Engineer: A tyrosine on a helix, flanked by an aspartate, marks the site on our target, ADP-ribose 1''-phosphate phosphatase from Dikarya.

The target sequence is MIKYIKGDLFTHTPSSRSAISIFAHACNCRGSWGGGIATVFYRKFPSAYKIYADYCSTHADDPSKLLGTTLLIPSSSSDPGNENGQKIVYVACLFTSDFYGKKKLTPGDIAANTDLSMKDLDTQLESLKEEKEIESTDQGEVVVNMPKINAGLFAVPWEITEDVLNKFNNLHINVYVVD

The starting minibinder, 71 residues long, is MSDKLTKEEEKKLKKFVKEVAKELGYTEKEEKKAYAALKKRLEAYKKAGRTSIPSKGSIKIQMKAIILASR

In silico complex, binder last:
């Protein structure tokens, strides 16, 4: 289920502050959070950025091997986005596009990678839920919070991504929209 | 199922996980947890048509994230 929320993703707070909140965004495979909403992720979760960048560096020979996977990163309690340790945020890096100018992926390629990376996230969240308290609906759906992914620099019309996301019935997806 | 890791793939993964756990000072319990999580993840990737065991460097970063989540 997709719910649209007018507001700032980084203010999201679960009803139980002991629960892990999942903040997801679409990432390039090159270790750069230098454009769009990724710059806010960089400022709010610098510990997660370091793990993401190190991970990308281990695939520098062929960054495209990351496409369609998800790196789920527990952020440090001292990261600004955790509000002095009053929130517990895991950052989900969805590798949907390779940010390299001469190998621009089509919207269809990015949608396929979104599908695969969300399947990977869903599997990882299923395992995590067995060991940790994760923000969930009363119906037991794990809550995933995200912006309109792929709609910025990757230039994928939102409707394409929305159709992919609608397939994930075990997830409650909050899409944060700024005016 | 054809989506399971082969014995050679399991051996390579176990070797990398053991080496990384030693380098990072992880306990035997942490090593076993990281192996199980990575095996499950790699089998899911194989089902999606992705095939190779990642480099040891990639496994190291993934193990750091897994163990952070377990604490």
């Amino acid at each position: 289920m997709i719910k649209y929320i007018k507001g700032d993703l980084f203010t999201h707070t679960p009803s139980s502050r002991s629960a892990i909140s999942i903040f997801a965004h679409a990432c390039n495979c090159r270790g750069s959070w230098g454009g769009g909403i990724a710059t806010v992720f960089y400022r709010k979760f610098p510990s997660a950025y370091k793990i993401y960048a190190d991970y990308c560096s281990t695939h520098a020979d062929d960054p495209s091997k990351l496409l369609g996977t998800t790196l789920l990163i527990p952020s440090s309690s001292s990261d600004p986005g955790n509000e002095n340790g009053q929130k517990i945020v895991y950052v989900a890096c969805l590798f949907t596009s390779d940010f390299y100018g001469k190998k621009k992926l089509t919207p269809g390629d990015i949608a396929a990678n979104t599908d695969l990376s969300m399947k990977d996230l869903d599997t990882q969240l299923e395992s995590l839920k067995e060991e940790k308290e994760i923000e969930s609906t009363d119906q037991g759906e794990v809550v995933v919070n995200m912006p309109k992914i792929n709609a910025g620099l990757f230039a994928v019309p939102w409707e394409i991504t929305e159709d992919v996301l609608n397939k994930f019935n075990n997830l409650h997806i909050n899409v944060y929209v700024v005016d | 199922m054809s989506d399971k890791l082969t014995k050679e793939e399991e051996k390579k993964l176990k070797k990398f996980v053991k080496e990384v756990a030693k380098e990072l000072g992880y306990t035997e319990k942490e090593e076993k947890k990281a192996y199980a999580a990575l095996k499950k993840r790699l089998e899911a990737y194989k089902k999606a048509g992705r095939t190779s065991i990642p480099s040891k460097g990639s496994i190291k970063i993934q193990m750091k994230a897994i163990i952070l989540a377990s604490r």

That tyrosine is Y55. How does the binder meet it and the surrounding surface?

Analyst: Every structure and binding effect here is computed, not measured. On binder helix 3, I61 rests against target D54 and Y55, Q62 against Y55, L68 against P74 and A69 against Y90. On binder helix 2, K33 pairs with target E131, while K40, R41 and Y45 hydrogen-bond to target S127, Q124 and D120 respectively.

Engineer: Is binding enhanced by the I61->F variant?

Analyst: No, predicted binding is diminished. Isoleucine lies against target D54 and Y55, whereas the phenylalanine variant cannot be placed reliably. The rigid ring may fit poorly there. The starting design remains the incumbent.

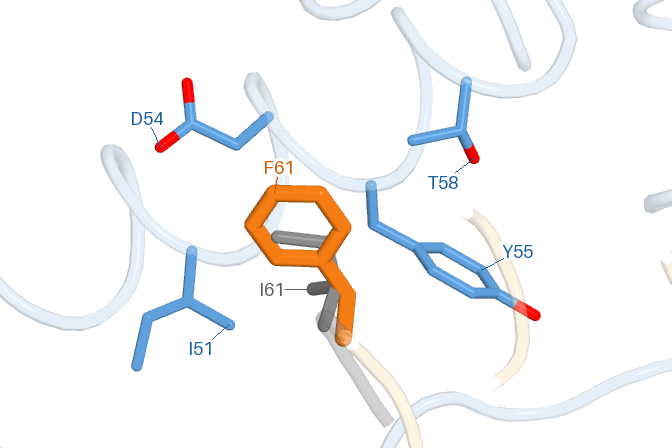
I61->F is shown with the old side chain gray, the new one orange and target I51, D54, Y55 and T58 blue. The close-ups each come from a single predicted structure, whose polar contacts are dashed; the description keeps to bonds found in a majority of the models.

Engineer: A65->V: good idea or bad idea for binding?

Analyst: Good idea; predicted affinity rises sharply. Alanine only grazes target L72 and P74, but valine nestles against I51, I73 and P74. Its extra methyl groups probably fill a hydrophobic gap, outweighing the lost backbone hydrogen bond from binder A69 to target Y90. This becomes the incumbent.

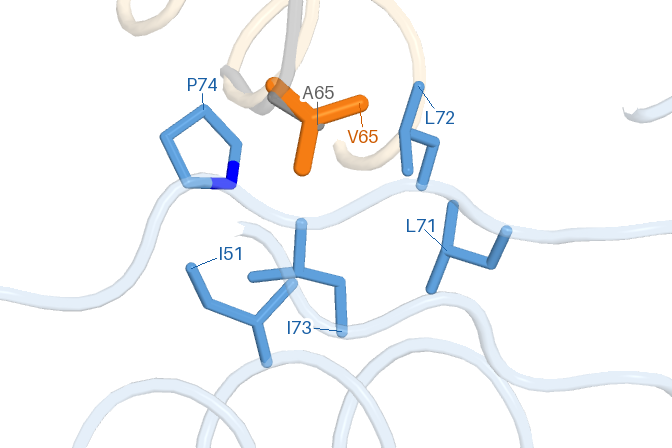
A65->V is shown with target I51, L71, L72, I73 and P74.

Engineer: With L68->H, is binding tightened or loosened?

Analyst: Greatly loosened, by the look of the prediction. Histidine meets target P74 as leucine does, but binder V65 loses target I51 and I73. A polar ring may sit badly beside this nonpolar patch. L68 stays.

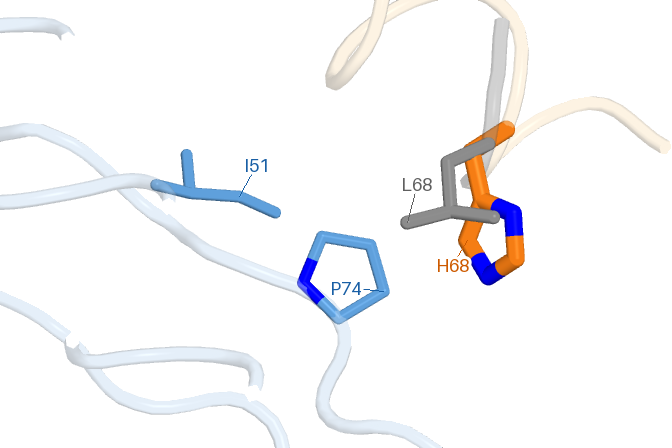
L68->H is shown with target I51 and P74.

Engineer: Is the R41->Q variant predicted to bind more strongly?

Analyst: No, it is predicted to bind far more weakly. Arginine hydrogen-bonds to target Q124, which the shorter, uncharged glutamine hardly reaches. Contacts gained by binder R50 and R71, with target G68 and K132, apparently cannot compensate. R41 stays.

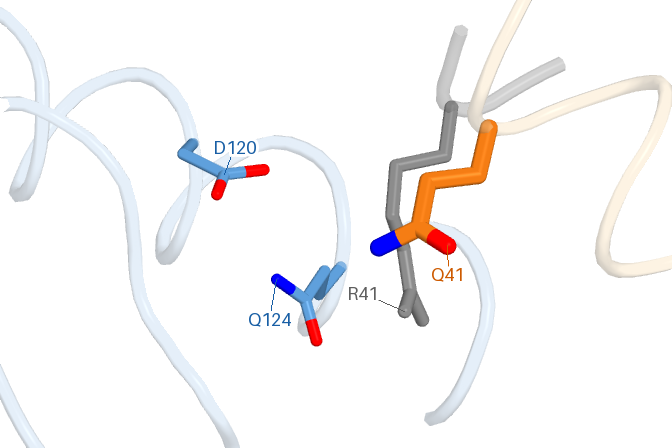
R41->Q is shown with target D120 and Q124.

Engineer: Should Y45->N + Q62->H be avoided?

Analyst: Yes, modelled binding drops. Tyrosine lies against target T69 and D120 and hydrogen-bonds to the latter; asparagine merely brushes D120. Binder H62 keeps the contact with target Y55 and adds a hydrogen bond, and binder K40 and R41 gain salt bridges. Lost packing at 45 may outweigh these gains, but neither edit is isolated. Both are dropped.

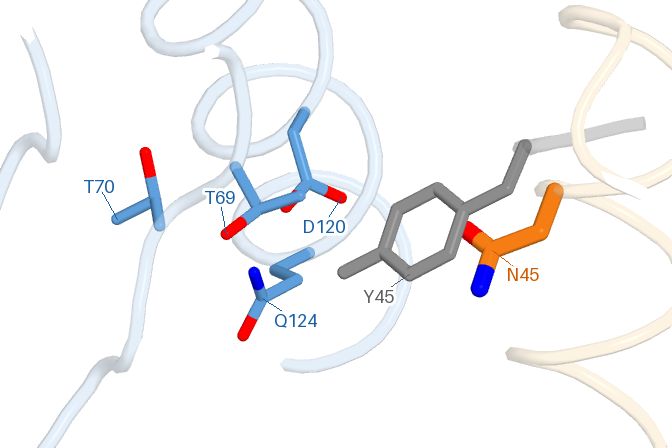
Y45->N is shown with target T69, T70, D120 and Q124.

Engineer: Is binding enhanced by Y45->M + A48->R?

Analyst: Yes, enhanced in the prediction. Methionine keeps target T69 but releases D120. Arginine reaches target L116 and K119, where alanine has no lasting contact. Binder R41 now forms a salt bridge with target D120, hydrogen-bonds to the T70 backbone and trades its Q124 hydrogen bond for packing. Either edit could be responsible, and both enter the incumbent.

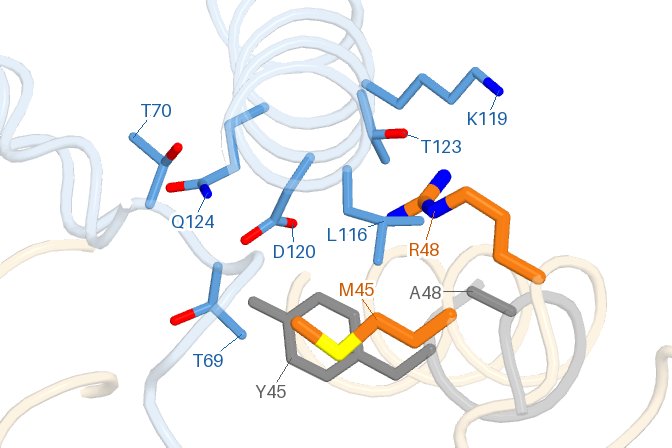
Y45->M + A48->R is shown with target T69, T70, L116, K119 and D120.

Engineer: A44->P + I61->A: good idea or bad?

Analyst: Bad idea; computed binding drops steeply. Position 44 loses its faint touch on target T123, and proline may distort helix 2. Binder A61 keeps target Y55 but loses D54, while binder V65 comes away from target I51, I73 and P74. The blame cannot be divided, and the incumbent stands.

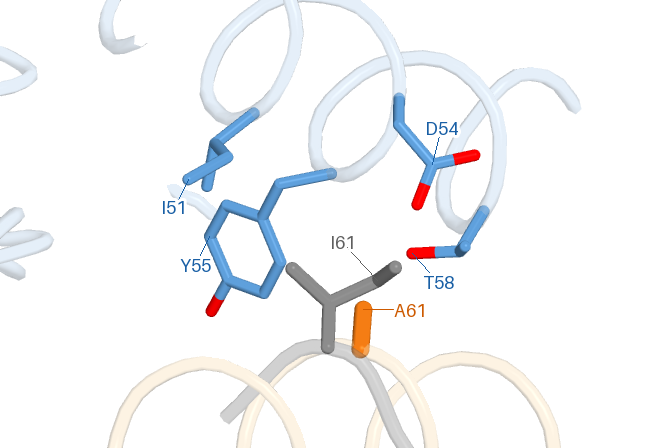
I61->A is shown with target I51, D54, Y55 and T58.

Engineer: Does M45->H + V65->D tighten or loosen binding?

Analyst: It loosens predicted binding severely. The incumbent sets M45 against target T69 and V65 among target I51, L71, I73 and P74, but this variant has no dependable bound arrangement. Burying a charge in that hydrophobic patch is a plausible cause, though histidine may contribute. Neither edit is kept.

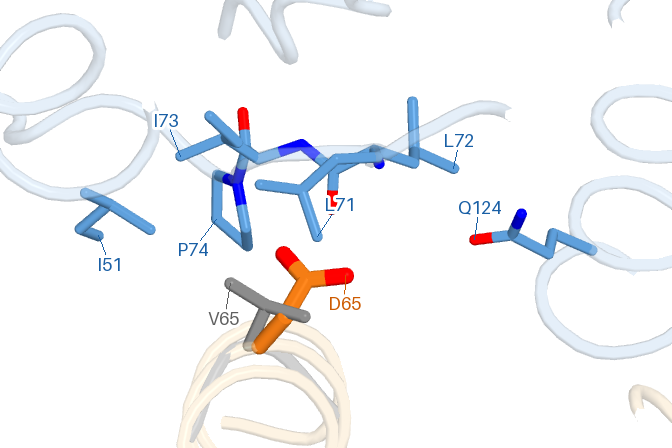
V65->D is laid onto the earlier design's pose, with target I51, L71, L72, I73 and P74.

Engineer: Is M45->E + S58->A expected to bind more strongly?

Analyst: No, it is expected to bind more weakly. Glutamate gives up packing against target T69 and brings a negative charge near D120, while alanine removes serine's hydrogen bond to target H59. The repulsion, the missing bond or both could explain it. The incumbent is unchanged.

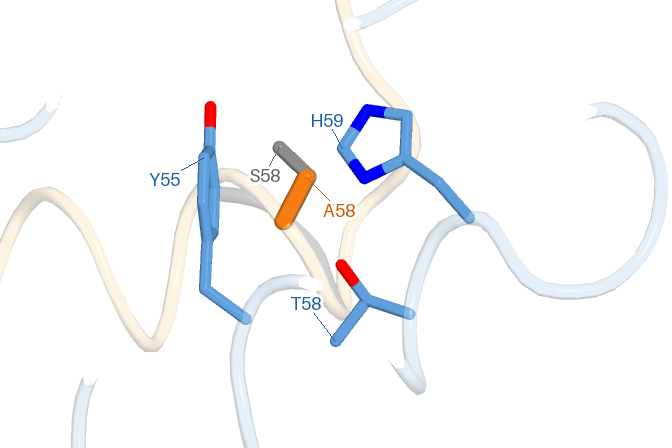
S58->A is shown with target Y55, T58 and H59.

Engineer: Should A37->L + R71->Q be avoided?

Analyst: No, it boosts predicted binding. Leucine just brushes target S127, where alanine makes no steady contact. Binder Q71 hydrogen-bonds through its backbone to target K132, which the incumbent's R71 only skims, and binder K40 gains a salt bridge with target E126. These contacts don't reveal which side chain helps. Both edits join the incumbent.

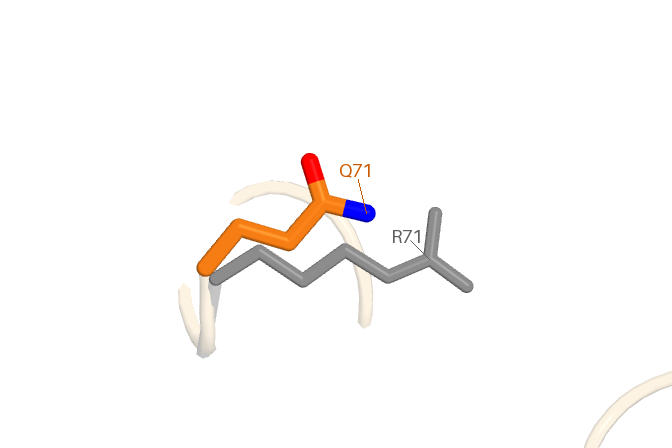
R71->Q is shown with no target residue close enough to draw.

Engineer: Does R41->Q + R50->K enhance binding?

Analyst: No, computed binding is greatly diminished. Lysine preserves the hydrogen bond to the target's L67 backbone. Glutamine still meets target Q124 but loses the D120 salt bridge and T70 hydrogen bond, and binder S58 lets go of target H59. Given its earlier result alone, R41->Q is the likelier cause. Neither edit carries forward.

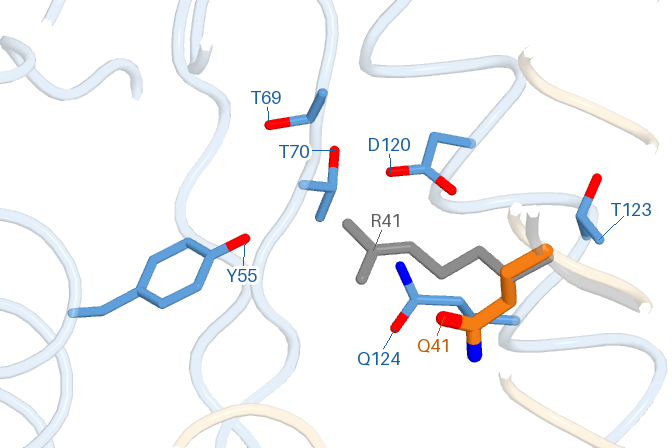
R41->Q is shown with target T69, T70, D120 and Q124.

Engineer: K40->E + R41->E: good or bad for binding?

Analyst: Bad; predicted affinity plunges. The incumbent's K40 engages target E126 and S127, and its R41 engages T70, D120 and Q124. With both charges reversed, no trustworthy placement emerges, probably because the glutamates would face acidic residues. The incumbent holds.

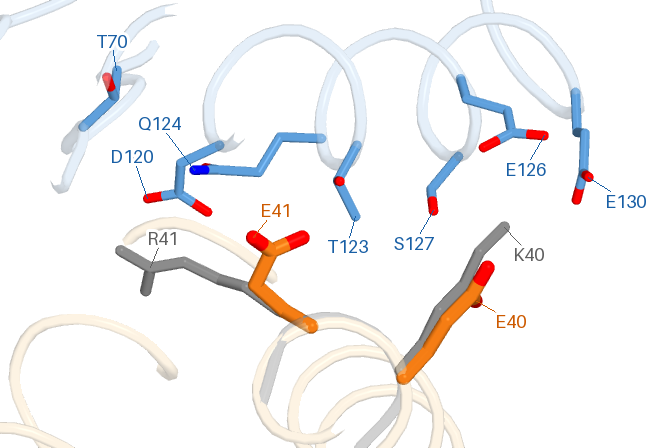
K40->E + R41->E is laid onto the earlier design's pose, with target T70, D120, Q124, E126 and S127.

Engineer: With I61->P + Q62->F, is binding tightened or loosened?

Analyst: Much loosened, as modelled. Both positions still meet target Y55; proline swaps D54 for T58, and phenylalanine adds L71 and Q124. However, binder R41 loses target T70 and Q124, and binder M45 loses T69. A proline in helix 3 or the bulky ring may shift the binder. Both edits are discarded.

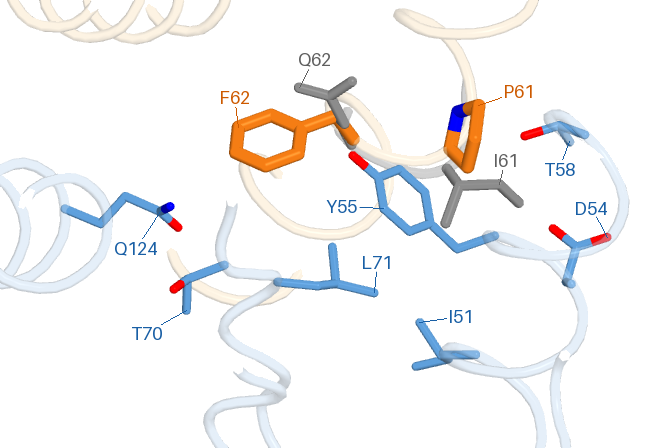
I61->P + Q62->F is shown with target D54, Y55, T58, L71 and Q124.

Engineer: Is M45->Q + R50->K predicted to bind more strongly?

Analyst: No, predicted binding is comparable. Glutamine exchanges target T69 for packing and a hydrogen bond with D120. Lysine hydrogen-bonds to the target backbone at K65 as well as L67. It looks like an even trade, so the incumbent stays.

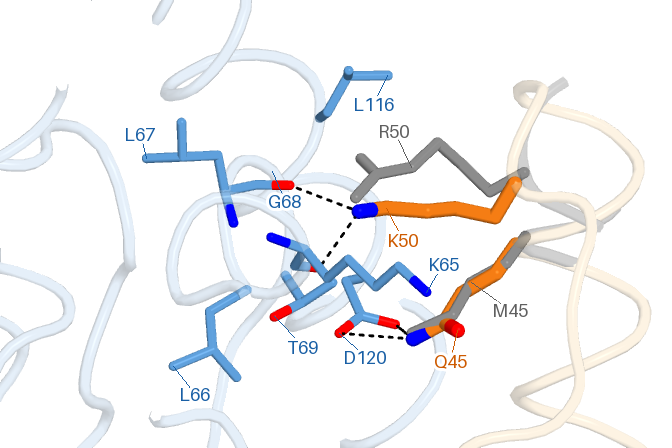
M45->Q + R50->K is shown with target K65, L67, T69 and D120.

Engineer: Should S55->N + I61->M be avoided?

Analyst: Not necessarily; it's neutral in the prediction. Binder N55 hydrogen-bonds to the backbone of target T58, which serine scarcely contacts. Flexible methionine keeps target D54 and Y55 and adds I51, while binder V65 loses target I51, I73 and P74. Gains and losses may cancel, and the incumbent is retained.

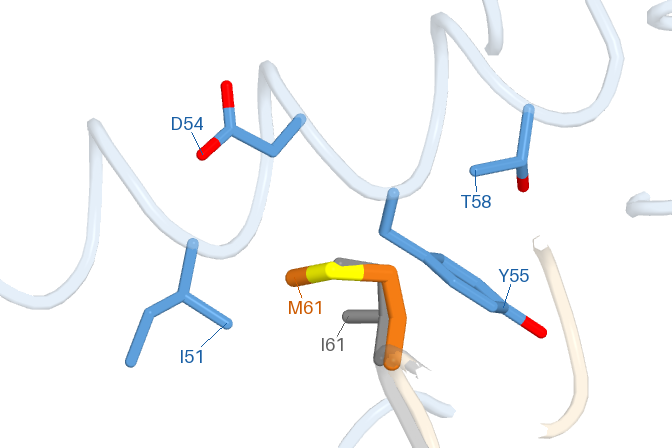
I61->M is shown with target I51, D54, Y55 and T58.

Engineer: Which design comes out best overall?

Analyst: The one carrying A37->L + Y45->M + A48->R + A65->V + R71->Q. It is predicted to bind far better than the start, with a confidently modelled interface.

Its sequence is MSDKLTKEEEKKLKKFVKEVAKELGYTEKEEKKAYALLKKRLEAMKKRGRTSIPSKGSIKIQMKVIILASQ

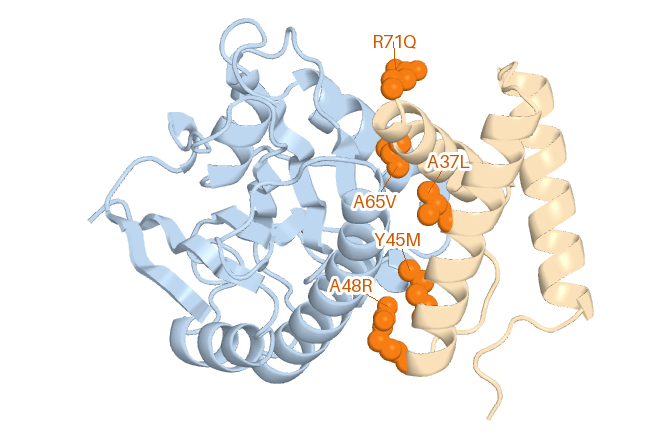
The final complex shows the target pale blue, the binder pale orange and the side chains that differ from the start as orange spheres.

Engineer: What does this target want from a binder?

Analyst: On binder helix 3, the predictions favor nonaromatic hydrophobic side chains: valine at 65 for target I51, L71, I73 and P74, leucine at 68 for P74, and isoleucine, or perhaps methionine, at 61 beside Y55.

On helix 2, they favor positive charges facing the target's acids: arginine at 41 for D120, and lysines at 40 and 33 for E126 and E131, though 33 is untested. Methionine or glutamine at 45 works alongside R48, on the evidence of paired edits.

They disfavor phenylalanine at 61, histidine at 68 and glutamine at 41. Paired edits also warn against acids at 40, 41, 45 or 65, and prolines within these helices. Extra contacts alone don't ensure better predicted binding, especially when established ones are lost.